# Reshaping a nanobody against phosphocarrier protein HPr

The target is phosphocarrier protein HPr: MVERTVQVASSKGLHARPASLFSQAAAKSGQKVLVAKGAATPVNAASILGIISLGIEHGDELTVTVEGDNEQAVLEELAEFLTTDHDA

The starting nanobody, numbered sequentially along its chain: QVKLQESGGGLVQPGESLTLSCAVSVRIESMKMVGWYRQAPGKQREMVASILRHGIELYLDSVKGRFTVSRDNTKNTVKLQMNSLKPEDTAIYYCNAVLREDGKTYQYWGQGTQVTVSS

In silico complex, binder last:
Amino acid sequence: MVERTVQVASSKGLHARPASLFSQAAAKSGQKVLVAKGAATPVNAASILGIISLGIEHGDELTVTVEGDNEQAVLEELAEFLTTDHDA
Amino acid sequence: QVKLQESGGGLVQPGESLTLSCAVSVRIESMKMVGWYRQAPGKQREMVASILRHGIELYLDSVKGRFTVSRDNTKNTVKLQMNSLKPEDTAIYYCNAVLREDGKTYQYWGQGTQVTVSS
Repeated sequence: MVERTVQVASSKGLHARPASLFSQAAAKSGQKVLVAKGAATPVNAASILGIISLGIEHGDELTVTVEGDNEQAVLEELAEFLTTDHDA
Repeated sequence: QVKLQESGGGLVQPGESLTLSCAVSVRIESMKMVGWYRQAPGKQREMVASILRHGIELYLDSVKGRFTVSRDNTKNTVKLQMNSLKPEDTAIYYCNAVLREDGKTYQYWGQGTQVTVSS
């Protein structure tokens, strides 16, 4: 199990479209992926409804936790997705 | 300096197919993400399809099953196969690549290619 806290770079936050894409990446990774905003209860990153329920805005700190056989590589990919401004 | 050049856009009828191609001036296997965005008049630019470095493909919900993104590391190209095109797919399509270098993340864009699906 590995984790990393990143600041969300998308200038409009993790709204429905980037949230859907992020949840796809988590689901297709084949790993167990959780995300938490601040001290909030972690949600399943593969759930778009879970992601949207966190109300993630630009600059928010999001902790990504990955568990599985490929956890380090998946954590890097997901962190880079979150730190890329998809609204640029 | 990374350069992206799109080609393959055009005017088609509903239900037809197009293949977009993007030539990348550097080795694409070093990119964290490569793919395609689109922007229709009056709308925000949106990711259509992307490939993450380790091969995960991402698709906008409205294009799943119709569009396929691929990359050819030998030819340094990214392709978007667009099948069953609809008028709603009309937009300028942009190639996009994300590179991490020296601890910084860089995002590169092509100039865009127009895809028009007549009604």

Every structure and outcome here is a computed view of the interface, and none has been measured in a laboratory.

## The CDR loops along the target's helices

Would the Leu58Tyr candidate bind less well than the starting design, our first incumbent? Yes, it is predicted to bind far less well.

Leu58, in the binder's CDR2, rests against the target's Gln24, Ala25 and Phe81. With tyrosine there, the nanobody cannot be placed confidently on the target. A likely reason is that this patch suits a compact aliphatic side chain and has too little room for a ring. Leucine stays.

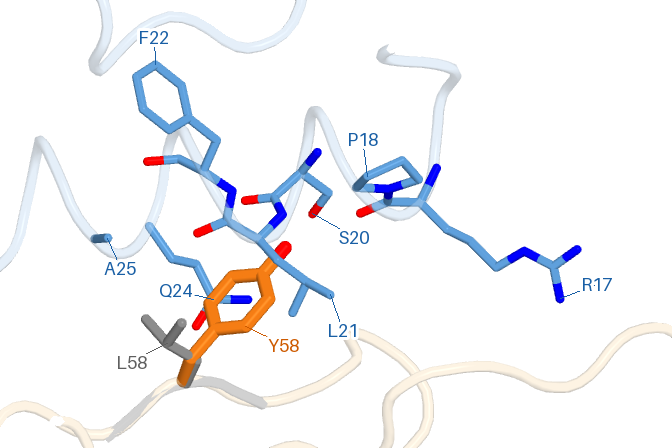
Leu58Tyr laid onto the earlier design's pose, with the old side chain gray, the new one orange, and target residues including Leu21, Gln24 and Ala25 blue. These views use one predicted model apiece and draw its polar contacts as dashes; only those that persist from model to model count as bonds in the text.

What's the verdict on Gln107Asn? Unfavourable, with much weaker predicted binding.

Gln107 in CDR3 lies against the target's Thr84 and hydrogen-bonds to the backbone of its Asp85. Asparagine keeps the amide but is one carbon shorter, and the candidate has no reliable pose. The shorter arm probably cannot reach that backbone, and the swap is dropped.

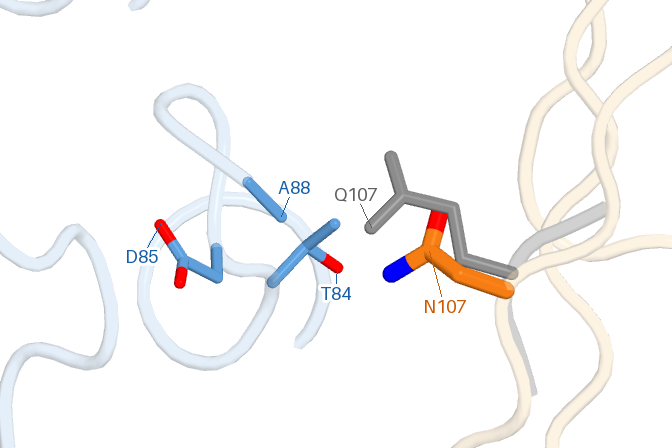
Gln107Asn beside the target's Thr84, Asp85 and Ala88.

If your budget covers only candidates that improve binding, does Arg53Lys/Arg100Tyr qualify? It doesn't; predicted binding goes down.

The binder's Arg53 forms a salt bridge with the target's Glu76 and a backbone hydrogen bond to Glu77, while Arg100 in CDR3 just grazes the target's Glu80. Lysine keeps a positive charge and tyrosine gives one up, which may matter on so acidic a surface. The new pose is uncertain, however, and neither swap can be blamed alone.

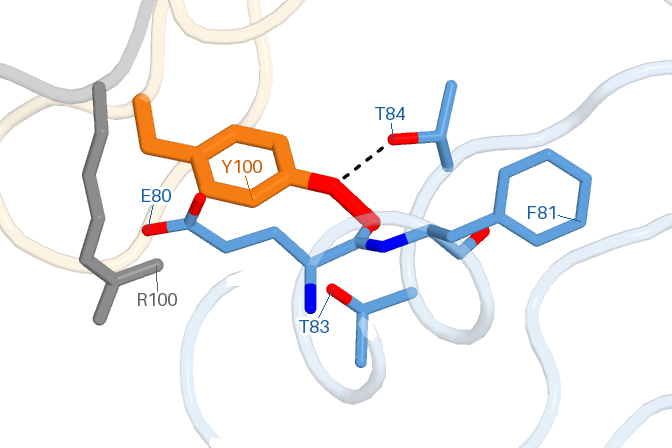
Arg100Tyr near the target's Glu80, Phe81, Thr83 and Thr84.

Does Lys32Tyr/Leu58Trp weaken or strengthen the binder's grip? It weakens the modelled grip greatly.

Lys32 in CDR1 leans on the target's Glu80 and forms a salt bridge with it, which neutral tyrosine cannot do. Tryptophan, meanwhile, brings a double ring to leucine's place by the target's Gln24, Ala25 and Phe81. No convincing complex emerges, and lost charge, added bulk or both could be responsible.

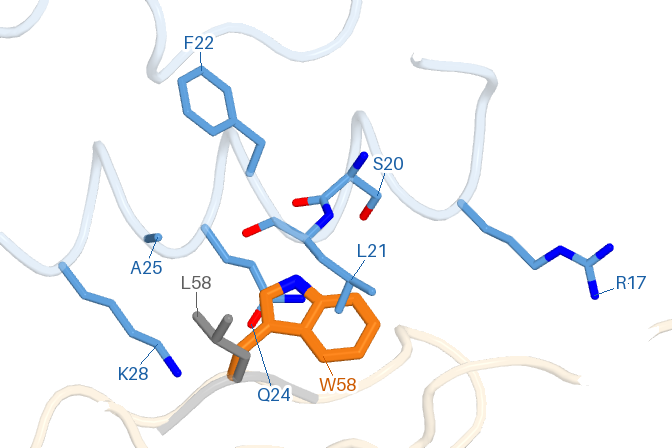
Leu58Trp laid onto the earlier design's pose, near the target's Leu21, Gln24, Ala25 and Lys28.

In your opinion, does Glu57Ile push affinity up or down? Neither direction, the prediction suggests.

The binder's Glu57 hydrogen-bonds to the target's Lys28 through its own backbone, and isoleucine does the same, which probably explains why so different a side chain is tolerated. Elsewhere, the binder's Met33 gains contact with the target's Phe81, while the binder's Lys64 leaves the target's Gln24. The starting design remains the incumbent.

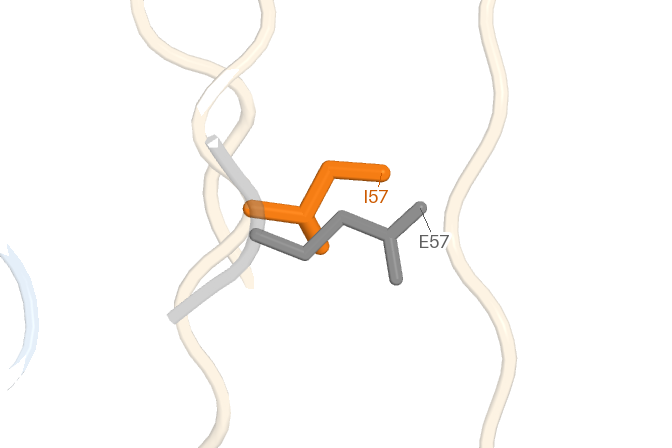
Glu57Ile, with no target residue close enough to be drawn.

Would Arg100Asn/Thr105Val bind less well than the incumbent? Yes, it is expected to bind less well.

Both residues belong to CDR3 and sit at the edge of the interface, Arg100 brushing the target's Glu80 and Thr105 its Thr84. After the swaps, the binder's placement becomes doubtful. Such faint contacts do not explain the loss, though removing a positive charge near a glutamate may contribute.

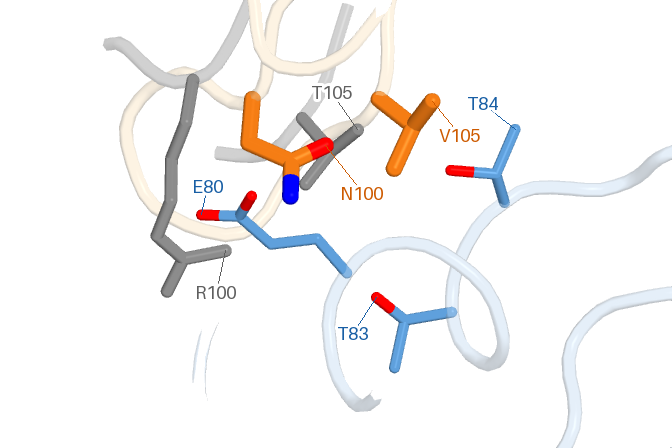
Arg100Asn/Thr105Val beside the target's Glu80, Thr83 and Thr84.

## CDR2 and its neighbours

What's the verdict on His54Arg? Favourable: predicted binding improves by a large margin.

His54 in CDR2 lies against the target's Glu77 and hydrogen-bonds to it through both backbone and side chain. Arginine keeps the packing and the backbone bond, forms a salt bridge with that glutamate, and also reaches the target's Ala73. Its length and dependable positive charge seem to suit this acidic helix, outweighing a lost contact between the binder's Ile56 and the target's Ser29. This candidate becomes the incumbent.

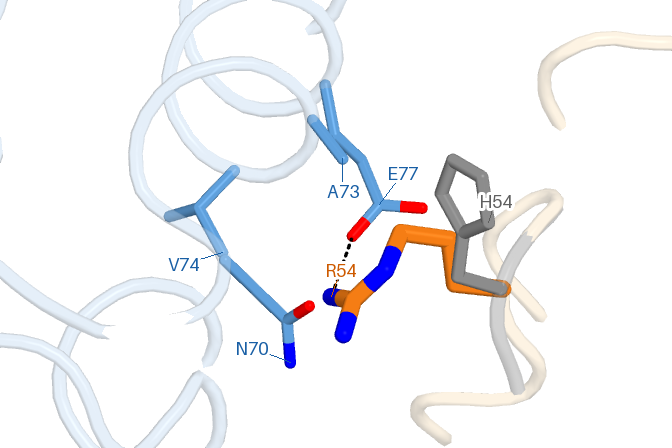
His54Arg among the target's Asn70, Ala73, Val74 and Glu77.

With funds only for improvements, does Arg53Asp/Arg100Leu qualify? It doesn't; computed binding falls steeply.

In the incumbent, Arg53 makes a backbone hydrogen bond to the target's Glu77, and Arg100 sits near a like charge, the target's Arg4. Leucine would remove that repulsion, yet the candidate finds no trustworthy pose. Taking away two positive charges and adding a negative one plausibly fits poorly with the target's glutamates, although the swaps' separate effects are unknown.

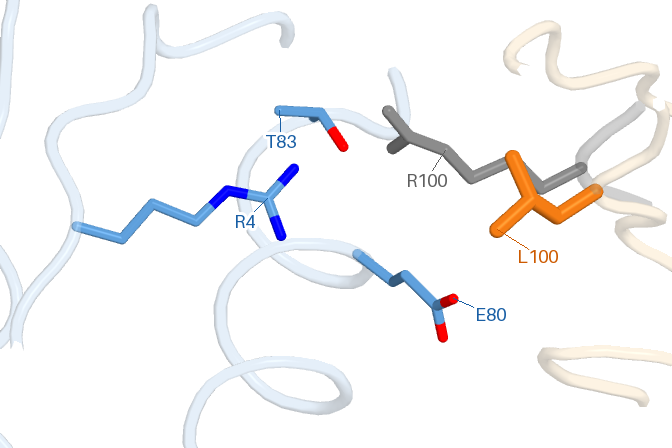
Arg100Leu laid onto the earlier design's pose, with the target's Arg4, Glu80 and Thr83.

Would you say Leu52Tyr weakens or strengthens the grip? It is predicted to weaken it severely.

Leu52 in CDR2 rests on the target's Glu77, whereas the tyrosine candidate has no dependable placement. Tyrosine adds both a ring and a hydroxyl, and this comparison cannot separate them. One possibility is that the hydroxyl ends up crowded, or buried without a hydrogen-bonding partner.

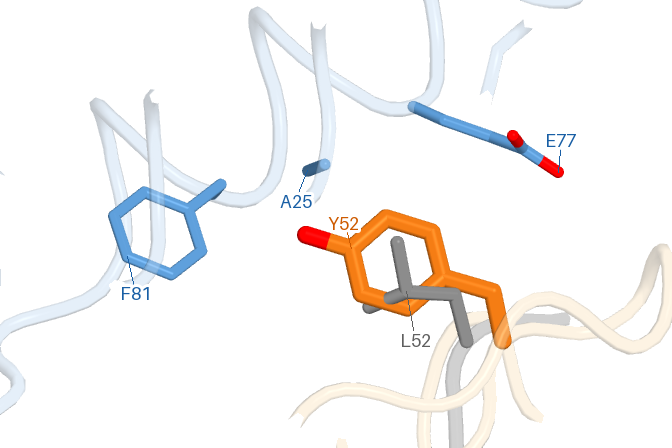
Leu52Tyr beside the target's Ala25, Glu77 and Phe81.

Which way does Leu58Gly push affinity? Down, and far down, in the prediction.

Glycine removes the side chain that covers the target's Gln24, Ala25 and Phe81, and the complex is no longer modelled with confidence. It probably leaves a gap and loosens the binder's backbone. Together with Leu58Tyr, this suggests a space that needs filling but is easily overfilled.

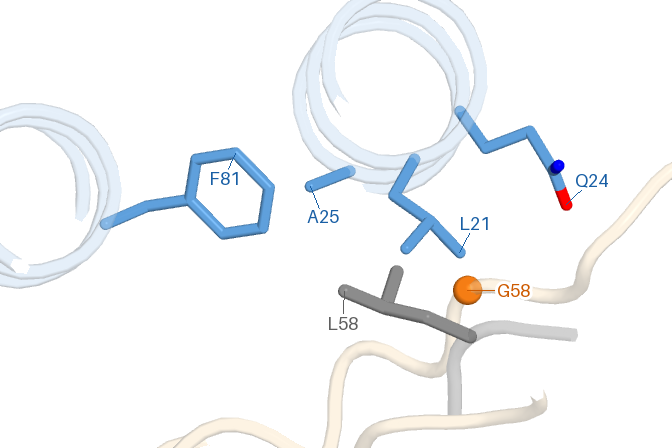
Leu58Gly facing the target's Leu21, Gln24, Ala25 and Phe81.

Would Tyr59Leu bind less well than the incumbent? No, it is predicted to bind about as well.

The binder's residue 59 uses its backbone to hydrogen-bond to the target's Gln24, and leucine preserves that bond, so the ring appears dispensable. The binder's Met33 also picks up a contact with the target's Thr84, but with no clear overall gain the swap is not kept.

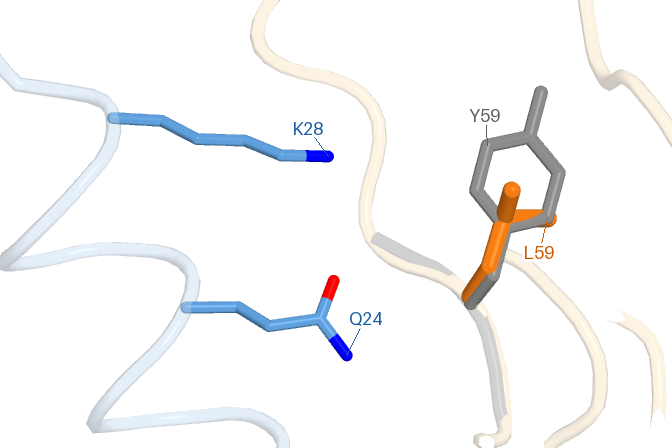
Tyr59Leu near the target's Gln24 and Lys28.

What's the verdict on Glu57Met/Tyr59Asn? Unfavourable, with weaker modelled binding.

Both backbone hydrogen bonds survive, from the binder's residue 57 to the target's Lys28 and from residue 59 to the target's Gln24, so the contacts do not account for the decline. Even positions that bind through their backbone may not accept every combination of side chains.

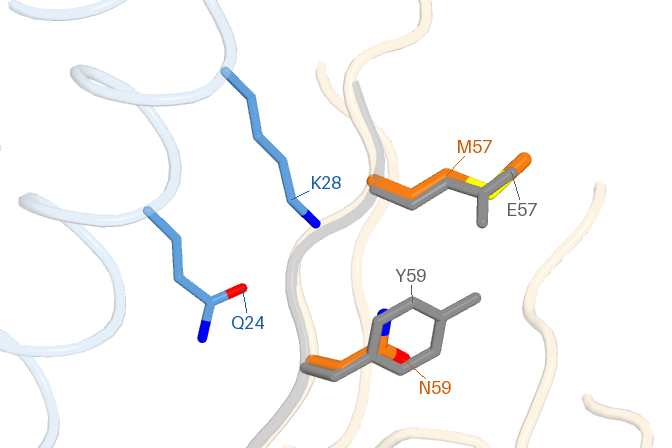
Glu57Met/Tyr59Asn alongside the target's Gln24 and Lys28.

## Around the target's Ala25 and Phe81

On a budget reserved for better binders, does Arg54Ser/Leu58Phe qualify? It doesn't; expected binding drops sharply.

Serine has neither the charge for Arg54's salt bridge to the target's Glu77 nor its reach toward Ala73. Phenylalanine puts another ring where the binder's Leu58 meets the target's Gln24, Ala25 and Phe81. The resulting pose is unreliable, and earlier candidates give reason to suspect either swap.

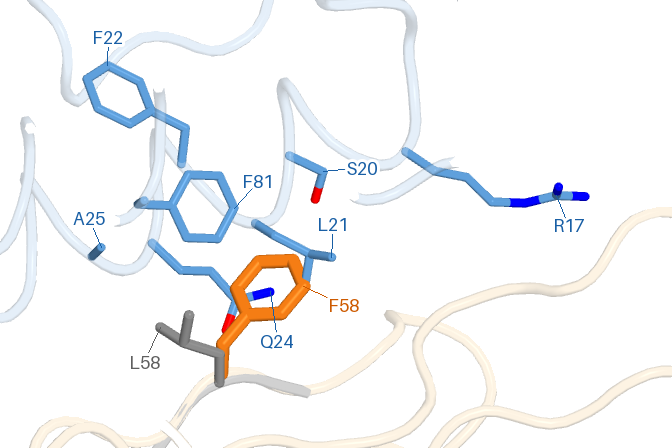
Leu58Phe laid onto the earlier design's pose, near the target's Leu21, Gln24, Ala25 and Phe81.

Does Leu52Phe loosen or tighten the binder's grip? It tightens the predicted grip.

Where leucine touches only the target's Glu77, phenylalanine also reaches Ala25 and Phe81, nonpolar partners well suited to its ring. Elsewhere, the binder's Arg100 settles against the target's Glu80, while the binder's Met33 and Val98 lose touch with the target's His86 and Thr84, respectively. Since tyrosine differs from phenylalanine only by its hydroxyl, that group now looks like the cause of the Leu52Tyr loss. Phe52 joins Arg54 in the incumbent.

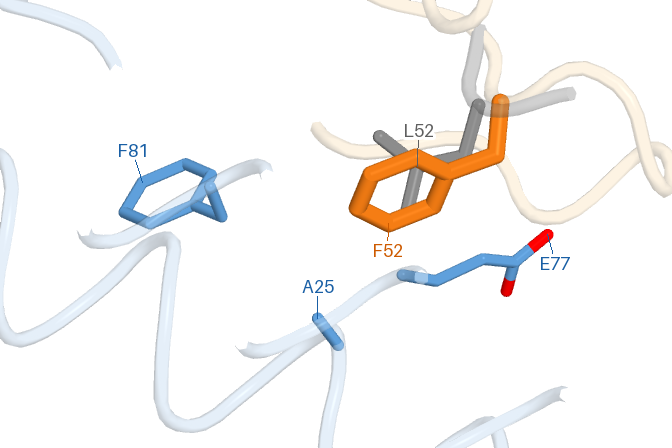
Leu52Phe with the target's Ala25, Glu77 and Phe81.

Do you expect Phe52Val to move affinity up or down? Computed affinity goes down a long way.

Valine is hydrophobic too, but probably too short to span the target's Ala25, Glu77 and Phe81 as the ring does. The candidate has no well-defined pose, which suggests that this position needs reach as well as nonpolar character.

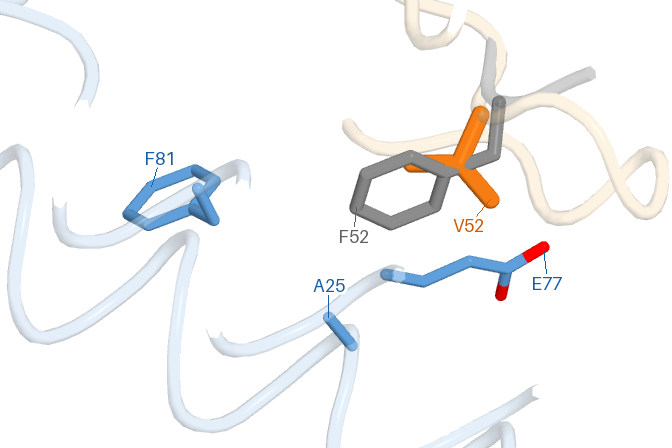
Phe52Val next to the target's Ala25, Glu77 and Phe81.

Would Leu58Ile/Thr105Val bind less well than the incumbent? No, it is predicted to bind better.

The binder's Ile58 keeps leucine's contacts with the target's Gln24, Ala25 and Phe81 and adds Leu21, using the same volume branched differently. In CDR3, Val105 trades threonine's hydrogen bond to the target's Glu80 for packing against Thr84, which the binder's Val98 also touches again. Better nonpolar packing may explain the gain, but neither swap can claim it alone. Both enter the incumbent.

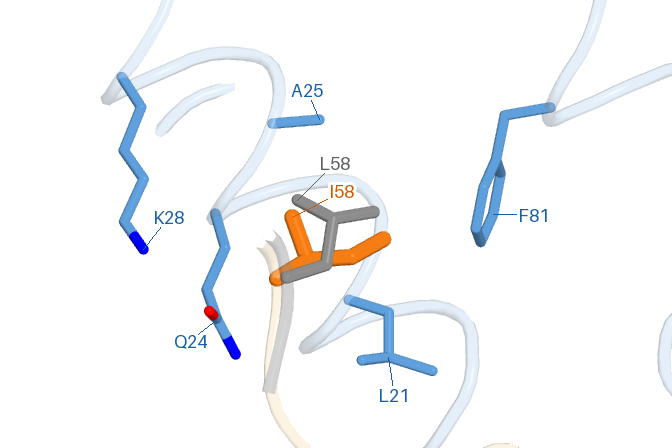
Leu58Ile among the target's Leu21, Gln24, Ala25, Lys28 and Phe81.

What's the verdict on Phe52His? Unfavourable, with far weaker predicted binding.

Histidine keeps an aromatic ring at the binder's position 52, but a smaller, more polar one, and the complex cannot be modelled reliably. It is probably a poor substitute for phenylalanine against the target's Ala25 and Phe81. The incumbent stands.

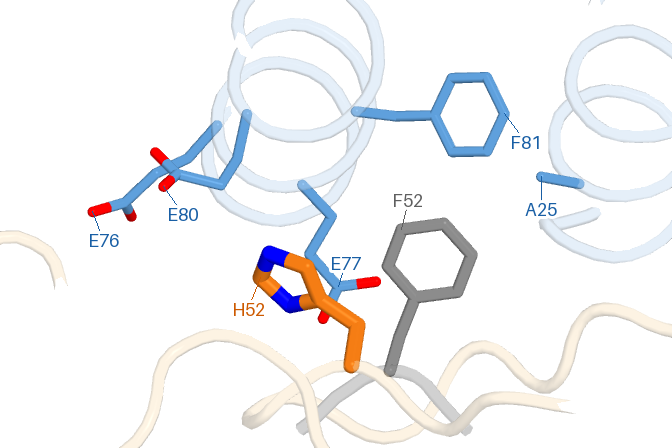
Phe52His near the target's Ala25, Glu76, Glu77, Glu80 and Phe81.

## The whole interface

The best design carries Leu52Phe/His54Arg/Leu58Ile/Thr105Val. Its interface is confidently modelled, and it is predicted to bind far better than the starting nanobody.

Its sequence: QVKLQESGGGLVQPGESLTLSCAVSVRIESMKMVGWYRQAPGKQREMVASIFRRGIEIYLDSVKGRFTVSRDNTKNTVKLQMNSLKPEDTAIYYCNAVLREDGKVYQYWGQGTQVTVSS

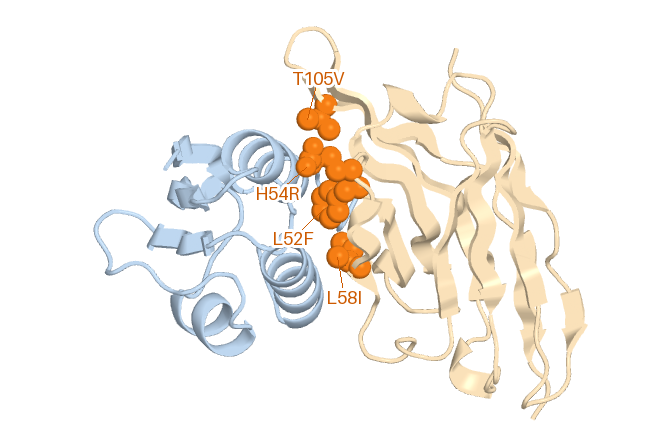
The whole final complex, with the target pale blue, the binder pale orange, and side chains that differ from the start as orange spheres.

What does HPr want from a binder? The predictions favour a closely fitted nonpolar centre in CDR2. Position 52 does best with phenylalanine against the target's Ala25 and Phe81, while tyrosine, histidine and valine fare badly. Position 58 suits leucine or isoleucine. Glycine and tyrosine are strongly disfavoured there, as are the paired swaps containing phenylalanine or tryptophan.

Along the target's acidic helix, the predictions favour long, positive side chains, above all arginine at position 54. In the final model it keeps its packing and backbone bond, though its salt bridge no longer appears. The binder's Lys32 and Arg100 form salt bridges there with the target's Glu76 and Glu80, respectively. Every candidate that removes one of these charges loses ground, although always in company with another swap.

Toward the target's Thr84 and Asp85, the predictions favour the full reach of Gln107 and accept Val105 alongside Ile58. Binder positions 57 and 59 supply backbone hydrogen bonds and each tolerates an aliphatic swap without gain, but methionine and asparagine together are disfavoured.